# Nanobody variants against the RelE toxin

The target is the addiction module toxin RelE from *Ammoniphilus oxalaticus*.

Target sequence: MSLFDYLDVEDALLVEAWIQEVETEKYPLRKSLKEKARERFNDIKLKELGCGKKRIVFDLDNGWVLKIAIAFNGINNNQREVEMYQSAPPRLQKRLAKIKEFGHGWLVMQRITKPVPKKKGIKAEIKKIIKQFERSGIIPGDLISPKRRIRWPNIRLRKGRIVVIDYGNFKWK

Starting nanobody, numbered sequentially along the chain: QVQLVESGGALVQPGGSLRLSCAASGFTFPPIAARWYRQAPGKEREWVAGMPLREGVASYEDSVKGRFTISRDDARNTVYLQMNSLKPEDTAVYYCNVGSIREYWGQGTQVTVSS

This is the structural model for those sequences.
């Protein structure tokens, strides 16, 4: 069982049971799912790094994170991330946090912690990255908001280069 | 268990053609993307070509564009690399790489382009 390669038995069974519940509830209230997930994972032996509308993220404490869907559309978001990572040309793939493995409702992604400095010229650099993806037929959603603001939580700095750590909204044209 | 078996490597003259095959089996989750890499002696492995197996378009390393074509036969679960106008610098071991729940590698097939 590939999830058992990353977690002890107790935690892995907890995650699997949670994902089974997520599968049966297509349109739940967002607030109740976030609270429910945090209550369900209260005793998990991993540090929570964040929880959004679709996913909860834990530190595997080995250079990787575990992303677990908390809503049905989070399962779809995980699968889209994996498909984008696997299908992108290598030059663009280097702009995506590496996905080591995925299963139903979960994935293991490279942990990148260094923030992108908030300084002049970063938006222009992100716009160049967007154009690189677009030239290859990929629409890189959620890097810059409709109000022209950088989505800082979705990017990190690795070896001096901007890398995207949330790309579930990237799509092929 | 997942198995990738490359074949079709040979010794050819410059300007010649080869077709490499990568037969895939044992996947429980459908393959998402296929790629060819190559590694010349003393060099790092380099990407040559790739194609999404669901949505997207094939892409190629600049030095092989127009000469190499990646393709697939879904009925045979096989990915191909058609190599035309071969040059001595194309000499390498060619590896198939398939992405699914994780990445899988074949053992490679030798291509030698020499007079």
């Amino acid at each position: 069982m590939s999830l058992f390669d990353y977690l002890d038995v107790e935690d892995a069974l907890l995650v699997e049971a949670w994902i089974q519940e997520v599968e049966t509830e297509k349109y739940p209230l967002r607030k109740s799912l976030k609270e429910k997930a945090r209550e369900r994972f209260n005793d998990i032996k991993l540090k929570e790094l964040g929880c959004g509308k679709k996913r909860i993220v834990f530190d595997l404490d080995n250079g990787w994170v575990l992303k677990i869907a908390i809503a049905f559309n989070g399962i779809n978001n995980n699968q889209r991330e994996v498909e984008m990572y696997q299908s992108a040309p290598p030059r663009l793939q280097k702009r995506l946090a590496k996905i080591k493995e995925f299963g139903h409702g979960w994935l293991v992604m490279q942990r990148i912690t260094k923030p992108v400095p908030k300084k002049k010229g970063i938006k222009a650099e992100i716009k160049k990255i967007i154009k690189q993806f677009e030239r290859s037929g990929i629409i890189p959603g959620d890097l810059i908001s409709p109000k022209r603001r950088i989505r800082w939580p979705n990017i990190r700095l690795r070896k001096g280069r901007i890398v995207v750590i949330d790309y579930g909204n990237f799509k092929w044209k | 268990q997942v198995q990738l078996v490359e074949s079709g490597g040979a010794l050819v003259q410059p300007g010649g053609s080869l077709r490499l095959s990568c037969a895939a089996s044992g996947f429980t989750f459908p393959p998402i993307a296929a790629r060819w890499y190559r590694q010349a002696p003393g060099k790092e492995r380099e990407w040559v070509a790739g194609m999404p197996l669901r949505e997207g378009v094939a892409s190629y390393e600049d030095s092989v564009k127009g000469r190499f074509t990646i393709s697939r036969d879904d009925a045979r679960n096989t990915v191909y690399l058609q190599m035309n106008s071969l040059k001595p610098e194309d000499t390498a071991v060619y590896y198939c790489n398939v992405g699914s729940i994780r990445e899988y590698w074949g053992q490679g097939t030798q291509v030698t382009v020499s007079s």

All structures and binding outcomes here are computed predictions, not measurements.

## F29S + I101R

Is F29S + I101R predicted to bind more strongly or more weakly than the baseline, here the starting nanobody?

Prediction: Far more weakly. The binder's Phe29 (CDR1) and Ile101 (CDR3) both rest against target Phe102, and Ile101 also makes a backbone hydrogen bond with it. The variant has no reliable placement on the target. Removing both hydrophobic partners while adding a long, charged side chain may be the cause.

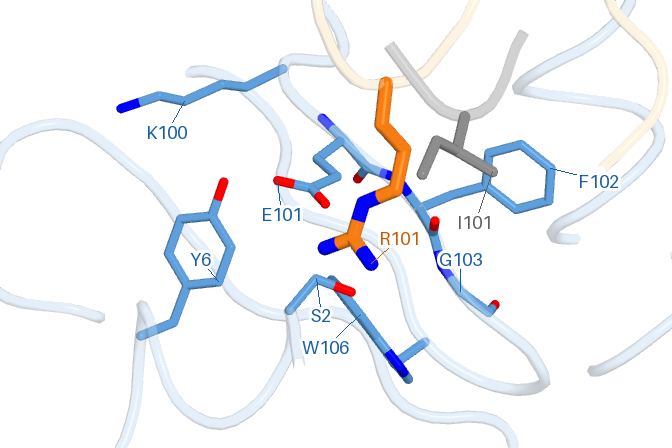
I101R near target Lys100, Glu101 and Phe102, with the old side chain gray, the new one orange and target residues blue. Throughout, dashed lines are the polar contacts of just the one model drawn; the text goes by what most predictions agree on, which may be fewer bonds.

## P52T + I101V

Does P52T + I101V make the modelled binder less effective?

Prediction: Yes, much less. Pro52 in CDR2 lies against target Ser87 and Trp172, and the variant cannot be docked with confidence. Threonine lacks proline's backbone constraint and valine is a carbon shorter than isoleucine, but neither can be singled out.

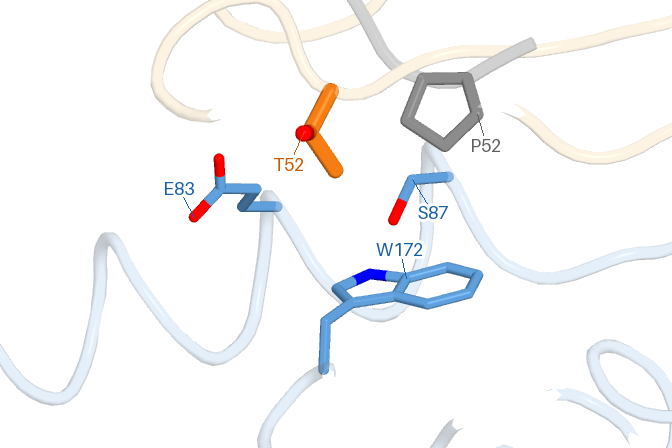
P52T beside target Glu83, Ser87 and Trp172.

## F29S + I101T

In the model, does F29S + I101T tighten or loosen the complex?

Prediction: Neither; it is about the same. Ser29 gives up the contact with target Phe102, while Thr101, branched like isoleucine, keeps both its contact and its backbone hydrogen bond there. Serine is thus tolerable at 29, which casts suspicion on Arg101 in the first variant.

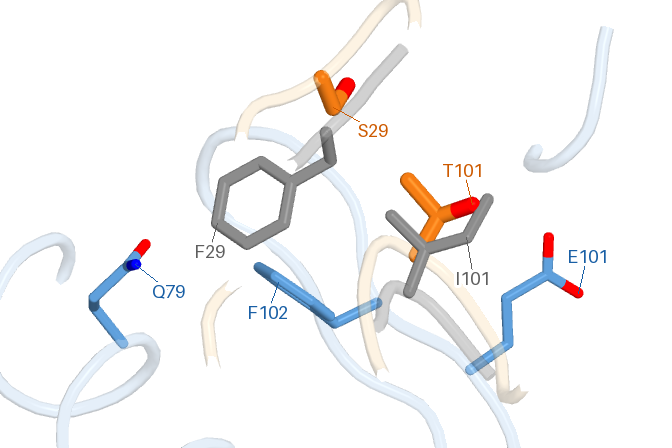
F29S + I101T with target Gln79, Glu101 and Phe102.

## I32V + S59G

How would a binder carrying I32V + S59G be expected to fare against the baseline?

Prediction: Far worse. Ile32 in CDR1 touches target Glu83, Gln86 and Phe102, spanning a helix and a strand, while Ser59 in CDR2 meets target Pro89. No dependable complex emerges, possibly because both side chains shrink and glycine adds flexibility.

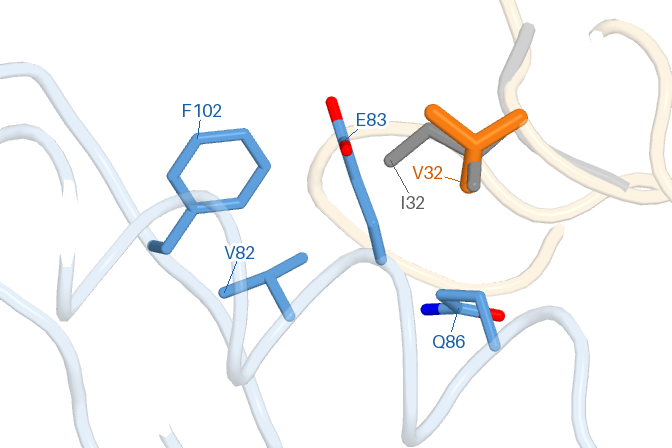
I32V among target Val82, Glu83, Gln86 and Phe102.

## R54E + I101F

Is R54E + I101F a stronger or a weaker binder in the model?

Prediction: A much weaker one. Arg54 in CDR2 forms a salt bridge with target Glu83, which glutamate would be expected to repel. Phenylalanine may also crowd the backbone pairing at binder position 101. The variant's position is uncertain, so both explanations are inferences.

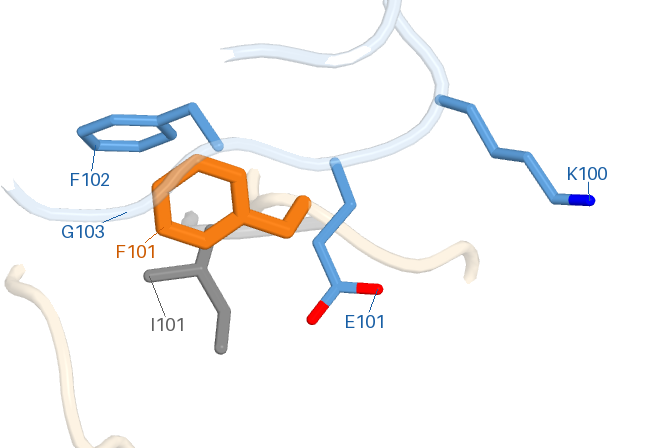
I101F near target Lys100, Glu101 and Phe102.

## I101T + R102K

Is I101T + R102K predicted to make the binder less effective?

Prediction: No, far more effective. Thr101 preserves the backbone hydrogen bond and contact with target Phe102. The binder's Arg102 only grazes target Gln86 and Lys100, whereas Lys102 settles against target Glu101, an acid that plausibly suits its positive charge. Neither change is tested alone, and both enter the new baseline.

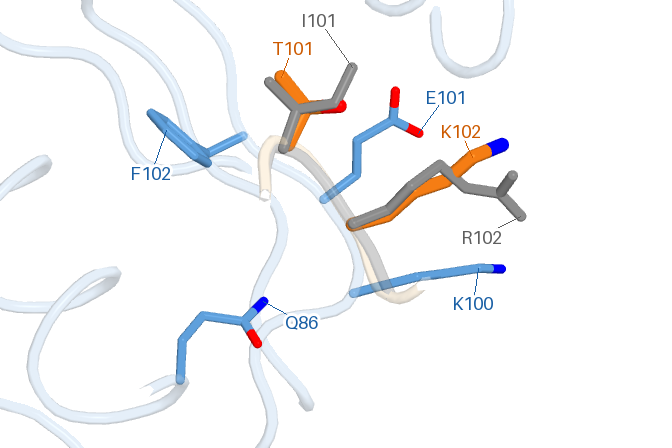
I101T + R102K with target Gln86, Lys100, Glu101 and Phe102.

## I32Y + S100G

Does I32Y + S100G tighten or loosen the computed complex?

Prediction: It loosens it greatly, leaving no trustworthy arrangement. Tyrosine may be too large for Ile32's place among target Glu83, Gln86 and Phe102. The binder's Ser100 only brushes target Val82, Gln86 and Phe102, but glycine could make CDR3 too mobile.

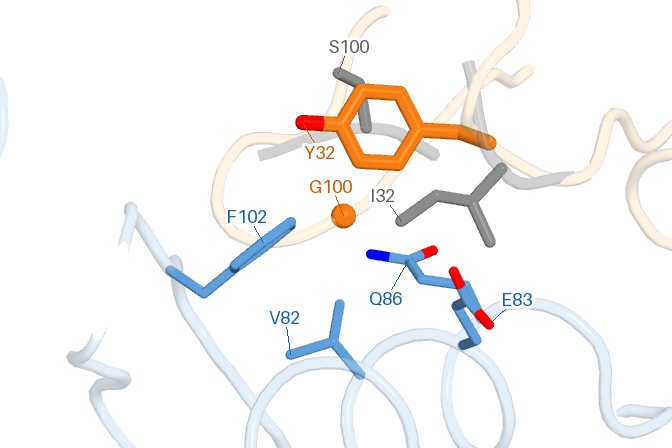
I32Y + S100G near target Val82, Glu83, Gln86 and Phe102.

## P52F + T101W

With P52F + T101W, how is the binder predicted to compare with the baseline?

Prediction: Far worse. Large aromatic rings replace compact Pro52, next to target Ser87 and Trp172, and Thr101, paired with target Phe102. The model finds no convincing fit, and crowding at either site could explain why.

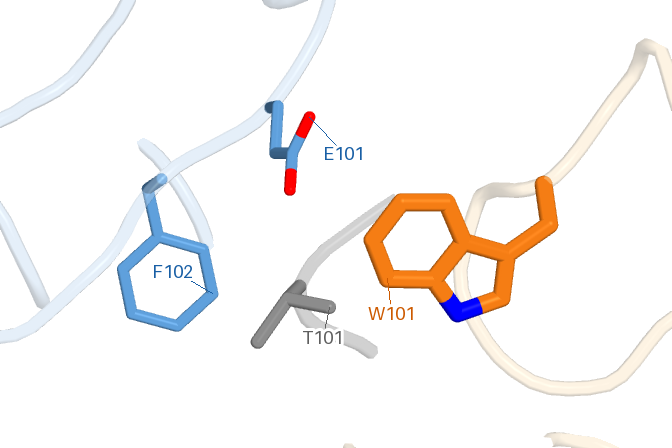
T101W beside target Glu101 and Phe102.

## F29D + R54I

Which better describes F29D + R54I in the model, stronger binding or weaker?

Prediction: Much weaker, with no well-defined complex. Aspartate puts a negative charge where the binder's ring meets target Phe102, and isoleucine cannot reproduce Arg54's salt bridge to target Glu83. Either could be costly.

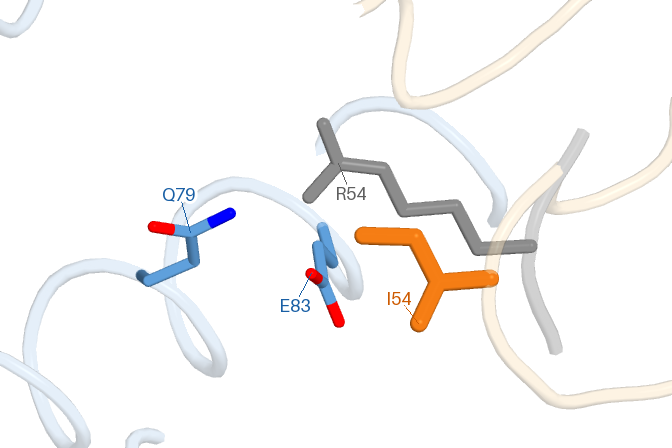
R54I near target Gln79 and Glu83.

## G56Q + S59N

Does G56Q + S59N reduce the binder's predicted effectiveness?

Prediction: Yes, sharply, and its placement becomes unreliable. In baseline CDR2, Gly56 and Ser59 only skim target Trp172 and Pro89, respectively, so the contacts explain little. The loop may need glycine's backbone freedom at 56.

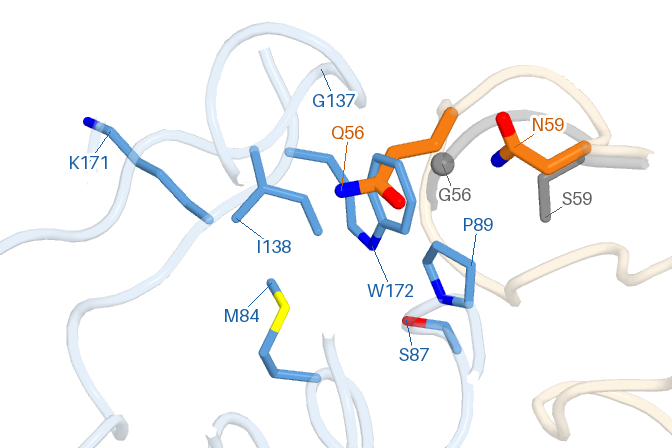
G56Q + S59N near target Ser87, Pro89 and Trp172.

## I32N + E55D

Is the modelled complex tighter or looser with I32N + E55D?

Prediction: Neither; it is roughly unchanged. Asn32 trades isoleucine's contact with target Phe102 for hydrogen bonds to target Gln79 and Gln86. Asp55 in CDR2, like glutamate, touches target Trp172 and keeps a backbone hydrogen bond to it.

The binder's Phe29 gains contact with target Gly103 and His104, while Thr101 stops nestling against target Phe102. Gains and losses seem to balance, and the baseline stays.

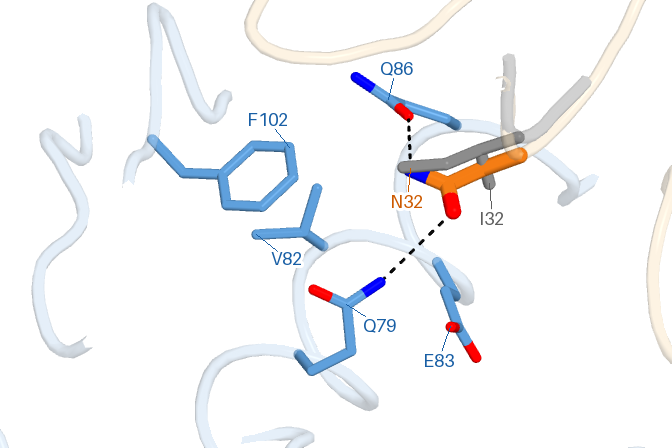
I32N among target Gln79, Glu83, Gln86 and Phe102.

## P52T + T101I

How is a binder with P52T + T101I expected to fare?

Prediction: Far worse than the baseline, with no settled binding position. Isoleucine at 101 pairs with target Phe102 in the starting design, so suspicion falls on Thr52, which may disturb the fit against target Ser87 and Trp172. Undoing part of the earlier gain could also contribute.

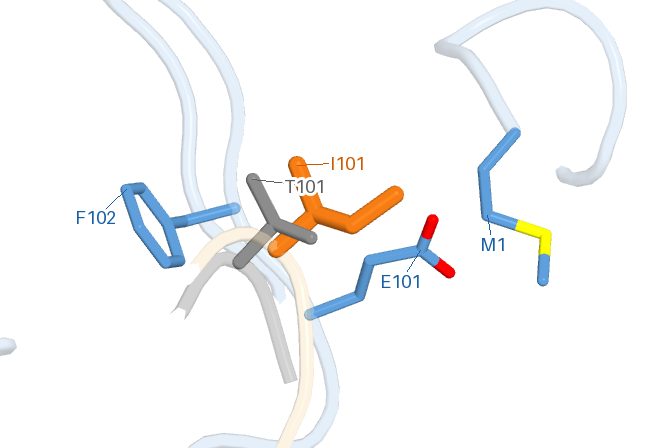
T101I near target Met1, Glu101 and Phe102.

## F29Y + E55I

Is F29Y + E55I predicted to be a stronger binder or a weaker one?

Prediction: A stronger one. Tyr29 keeps a ring against target Phe102 and adds a hydrogen bond to target Gln79. Ile55 loses the backbone hydrogen bond to target Trp172 but offers it a nonpolar side chain.

Elsewhere, the binder's Pro52 reaches target Glu83, Ile32 leaves target Gln86, and Arg54 comes against target Arg80 despite their like charges. The credit cannot be divided, and both changes join the baseline.

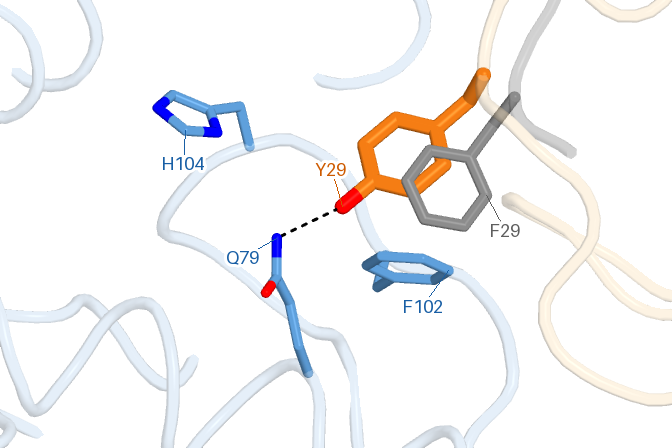
F29Y with target Gln79, Phe102 and His104.

## Y29N + P52R

In the model, does Y29N + P52R leave the binder less effective?

Prediction: Yes, far less. Asparagine removes the ring that lies on target Phe102 and may be too short to reach target Gln79. Arginine replaces the proline seated against target Glu83, Ser87 and Trp172. Without a credible complex, the two effects cannot be separated.

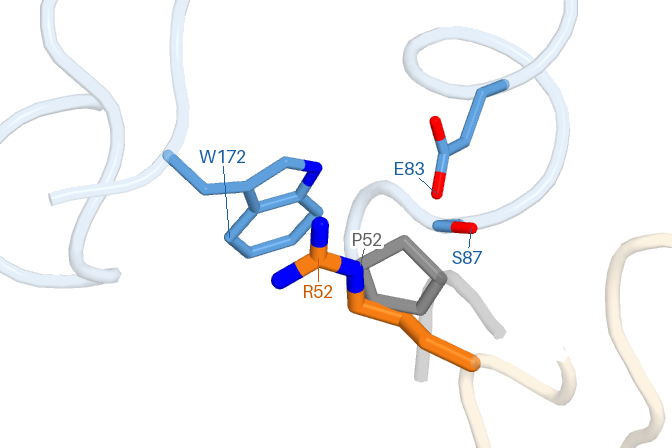
P52R near target Glu83, Ser87 and Trp172.

## Y29D + S59T

Does Y29D + S59T tighten or loosen the predicted complex?

Prediction: It loosens it greatly. Asp29 makes no lasting contact, giving up target Gln79 and Phe102, although Thr59 sits more closely than serine against target Pro89 and Trp172.

The binder also loses Ser100's backbone hydrogen bond to target Gln86, Thr101's close fit against target Phe102 and Arg54's contact with target Arg80. Both Asp29 variants fare poorly, suggesting that an acid does not suit this position.

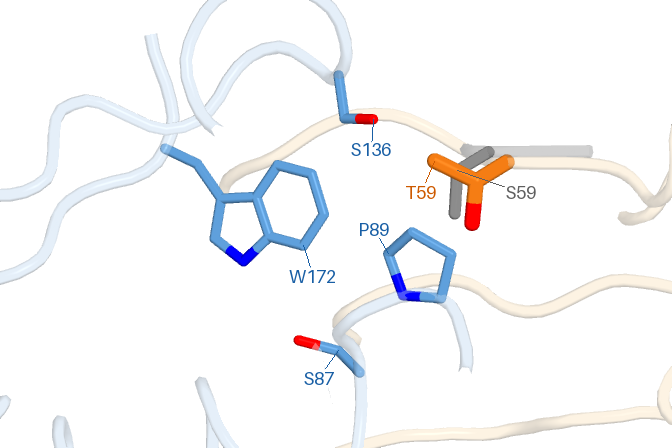
S59T beside target Ser87, Pro89 and Trp172.

## P52R + S59N

Were the binder to carry P52R + S59N, how would it compare in the model?

Prediction: About on par, so the baseline stays. Of proline's partners, Arg52 keeps only target Trp172, and Asn59 loses serine's faint contacts. CDR1 rearranges: Tyr29 hydrogen-bonds to target Glu83, Ile32 moves from target Phe102 to Gln86 and Ser87, and Ala33 leaves those two residues.

Arg52 and Asn59 are therefore tolerable together, which hints that Y29N and G56Q matter in their earlier pairings.

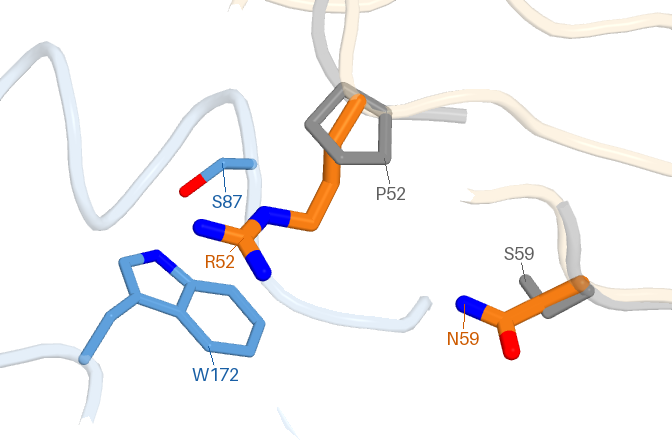
P52R + S59N with target Ser87 and Trp172.

## P52F + V57W

Is predicted binding stronger or weaker with P52F + V57W?

Prediction: Much weaker, with no reliable docking. The binder's Pro52 and Val57 both lie against target Trp172. Bulky, rigid rings may not fit there, whereas a flexible arginine at 52 can bend aside.

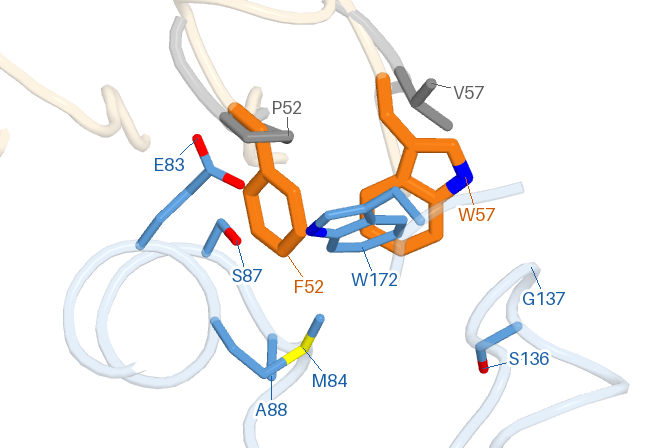
P52F + V57W near target Glu83, Ser87 and Trp172.

## A33S + R54K

Is A33S + R54K expected to make the binder less effective?

Prediction: Yes, much less. Ser33 in CDR1 gains a hydrogen bond to target Gln86 but loses alanine's contact with target Ser87. Lys54 keeps the salt bridge to target Glu83 while leaving target Arg80, and the binder's Pro52 slips off Glu83. These modest shifts do not fully explain so large a drop.

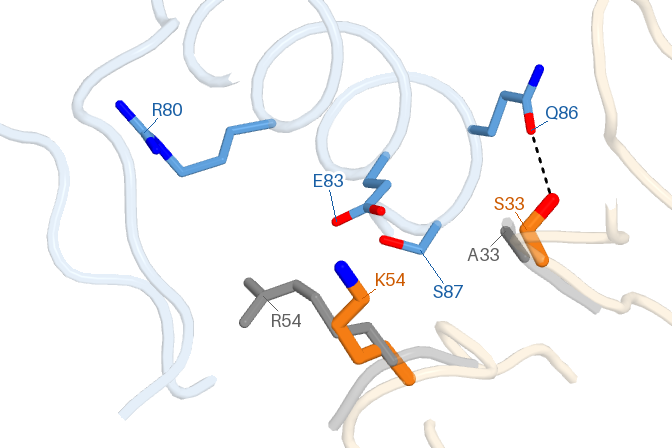
A33S + R54K with target Arg80, Glu83, Gln86 and Ser87.

## What this target wants from a binder

The best design carries F29Y + E55I + I101T + R102K. It is predicted to bind far better than the start, with a confidently modelled interface.

Final sequence: QVQLVESGGALVQPGGSLRLSCAASGFTYPPIAARWYRQAPGKEREWVAGMPLRIGVASYEDSVKGRFTISRDDARNTVYLQMNSLKPEDTAVYYCNVGSTKEYWGQGTQVTVSS

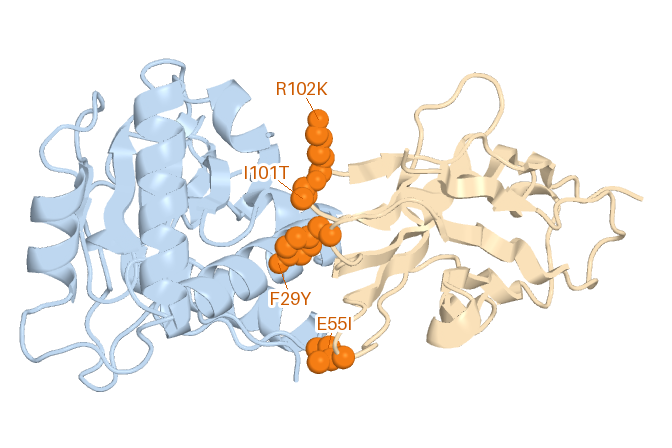
The whole final complex, with the target pale blue, the binder pale orange and the side chains that differ from the start as orange spheres.

Along the target's strand, the predictions favor tyrosine at binder position 29, touching Phe102 and bonding to nearby Gln79. They also favor compact threonine at 101, paired with Phe102's backbone, together with lysine at 102 facing the target's Glu101.

Along the target's helix, they favor keeping the binder's Ile32 and Ala33, though asparagine is tolerated at 32, and Arg54 for its salt bridge to Glu83. The binder's Arg35 and Ser100 hydrogen-bond to target Gln86. In the target's loops, Trp172 is met by the binder's nonpolar Pro52, Ile55 and Val57, and Pro89 and Pro90 by framework Trp47.

The predictions disfavor variants with aspartate at binder position 29, large side chains at 101, aromatic rings at 32, 52 or 57, threonine at 52, or a replacement for Arg54 or Gly56. Every variant contains paired changes, so these preferences for individual positions remain inferences.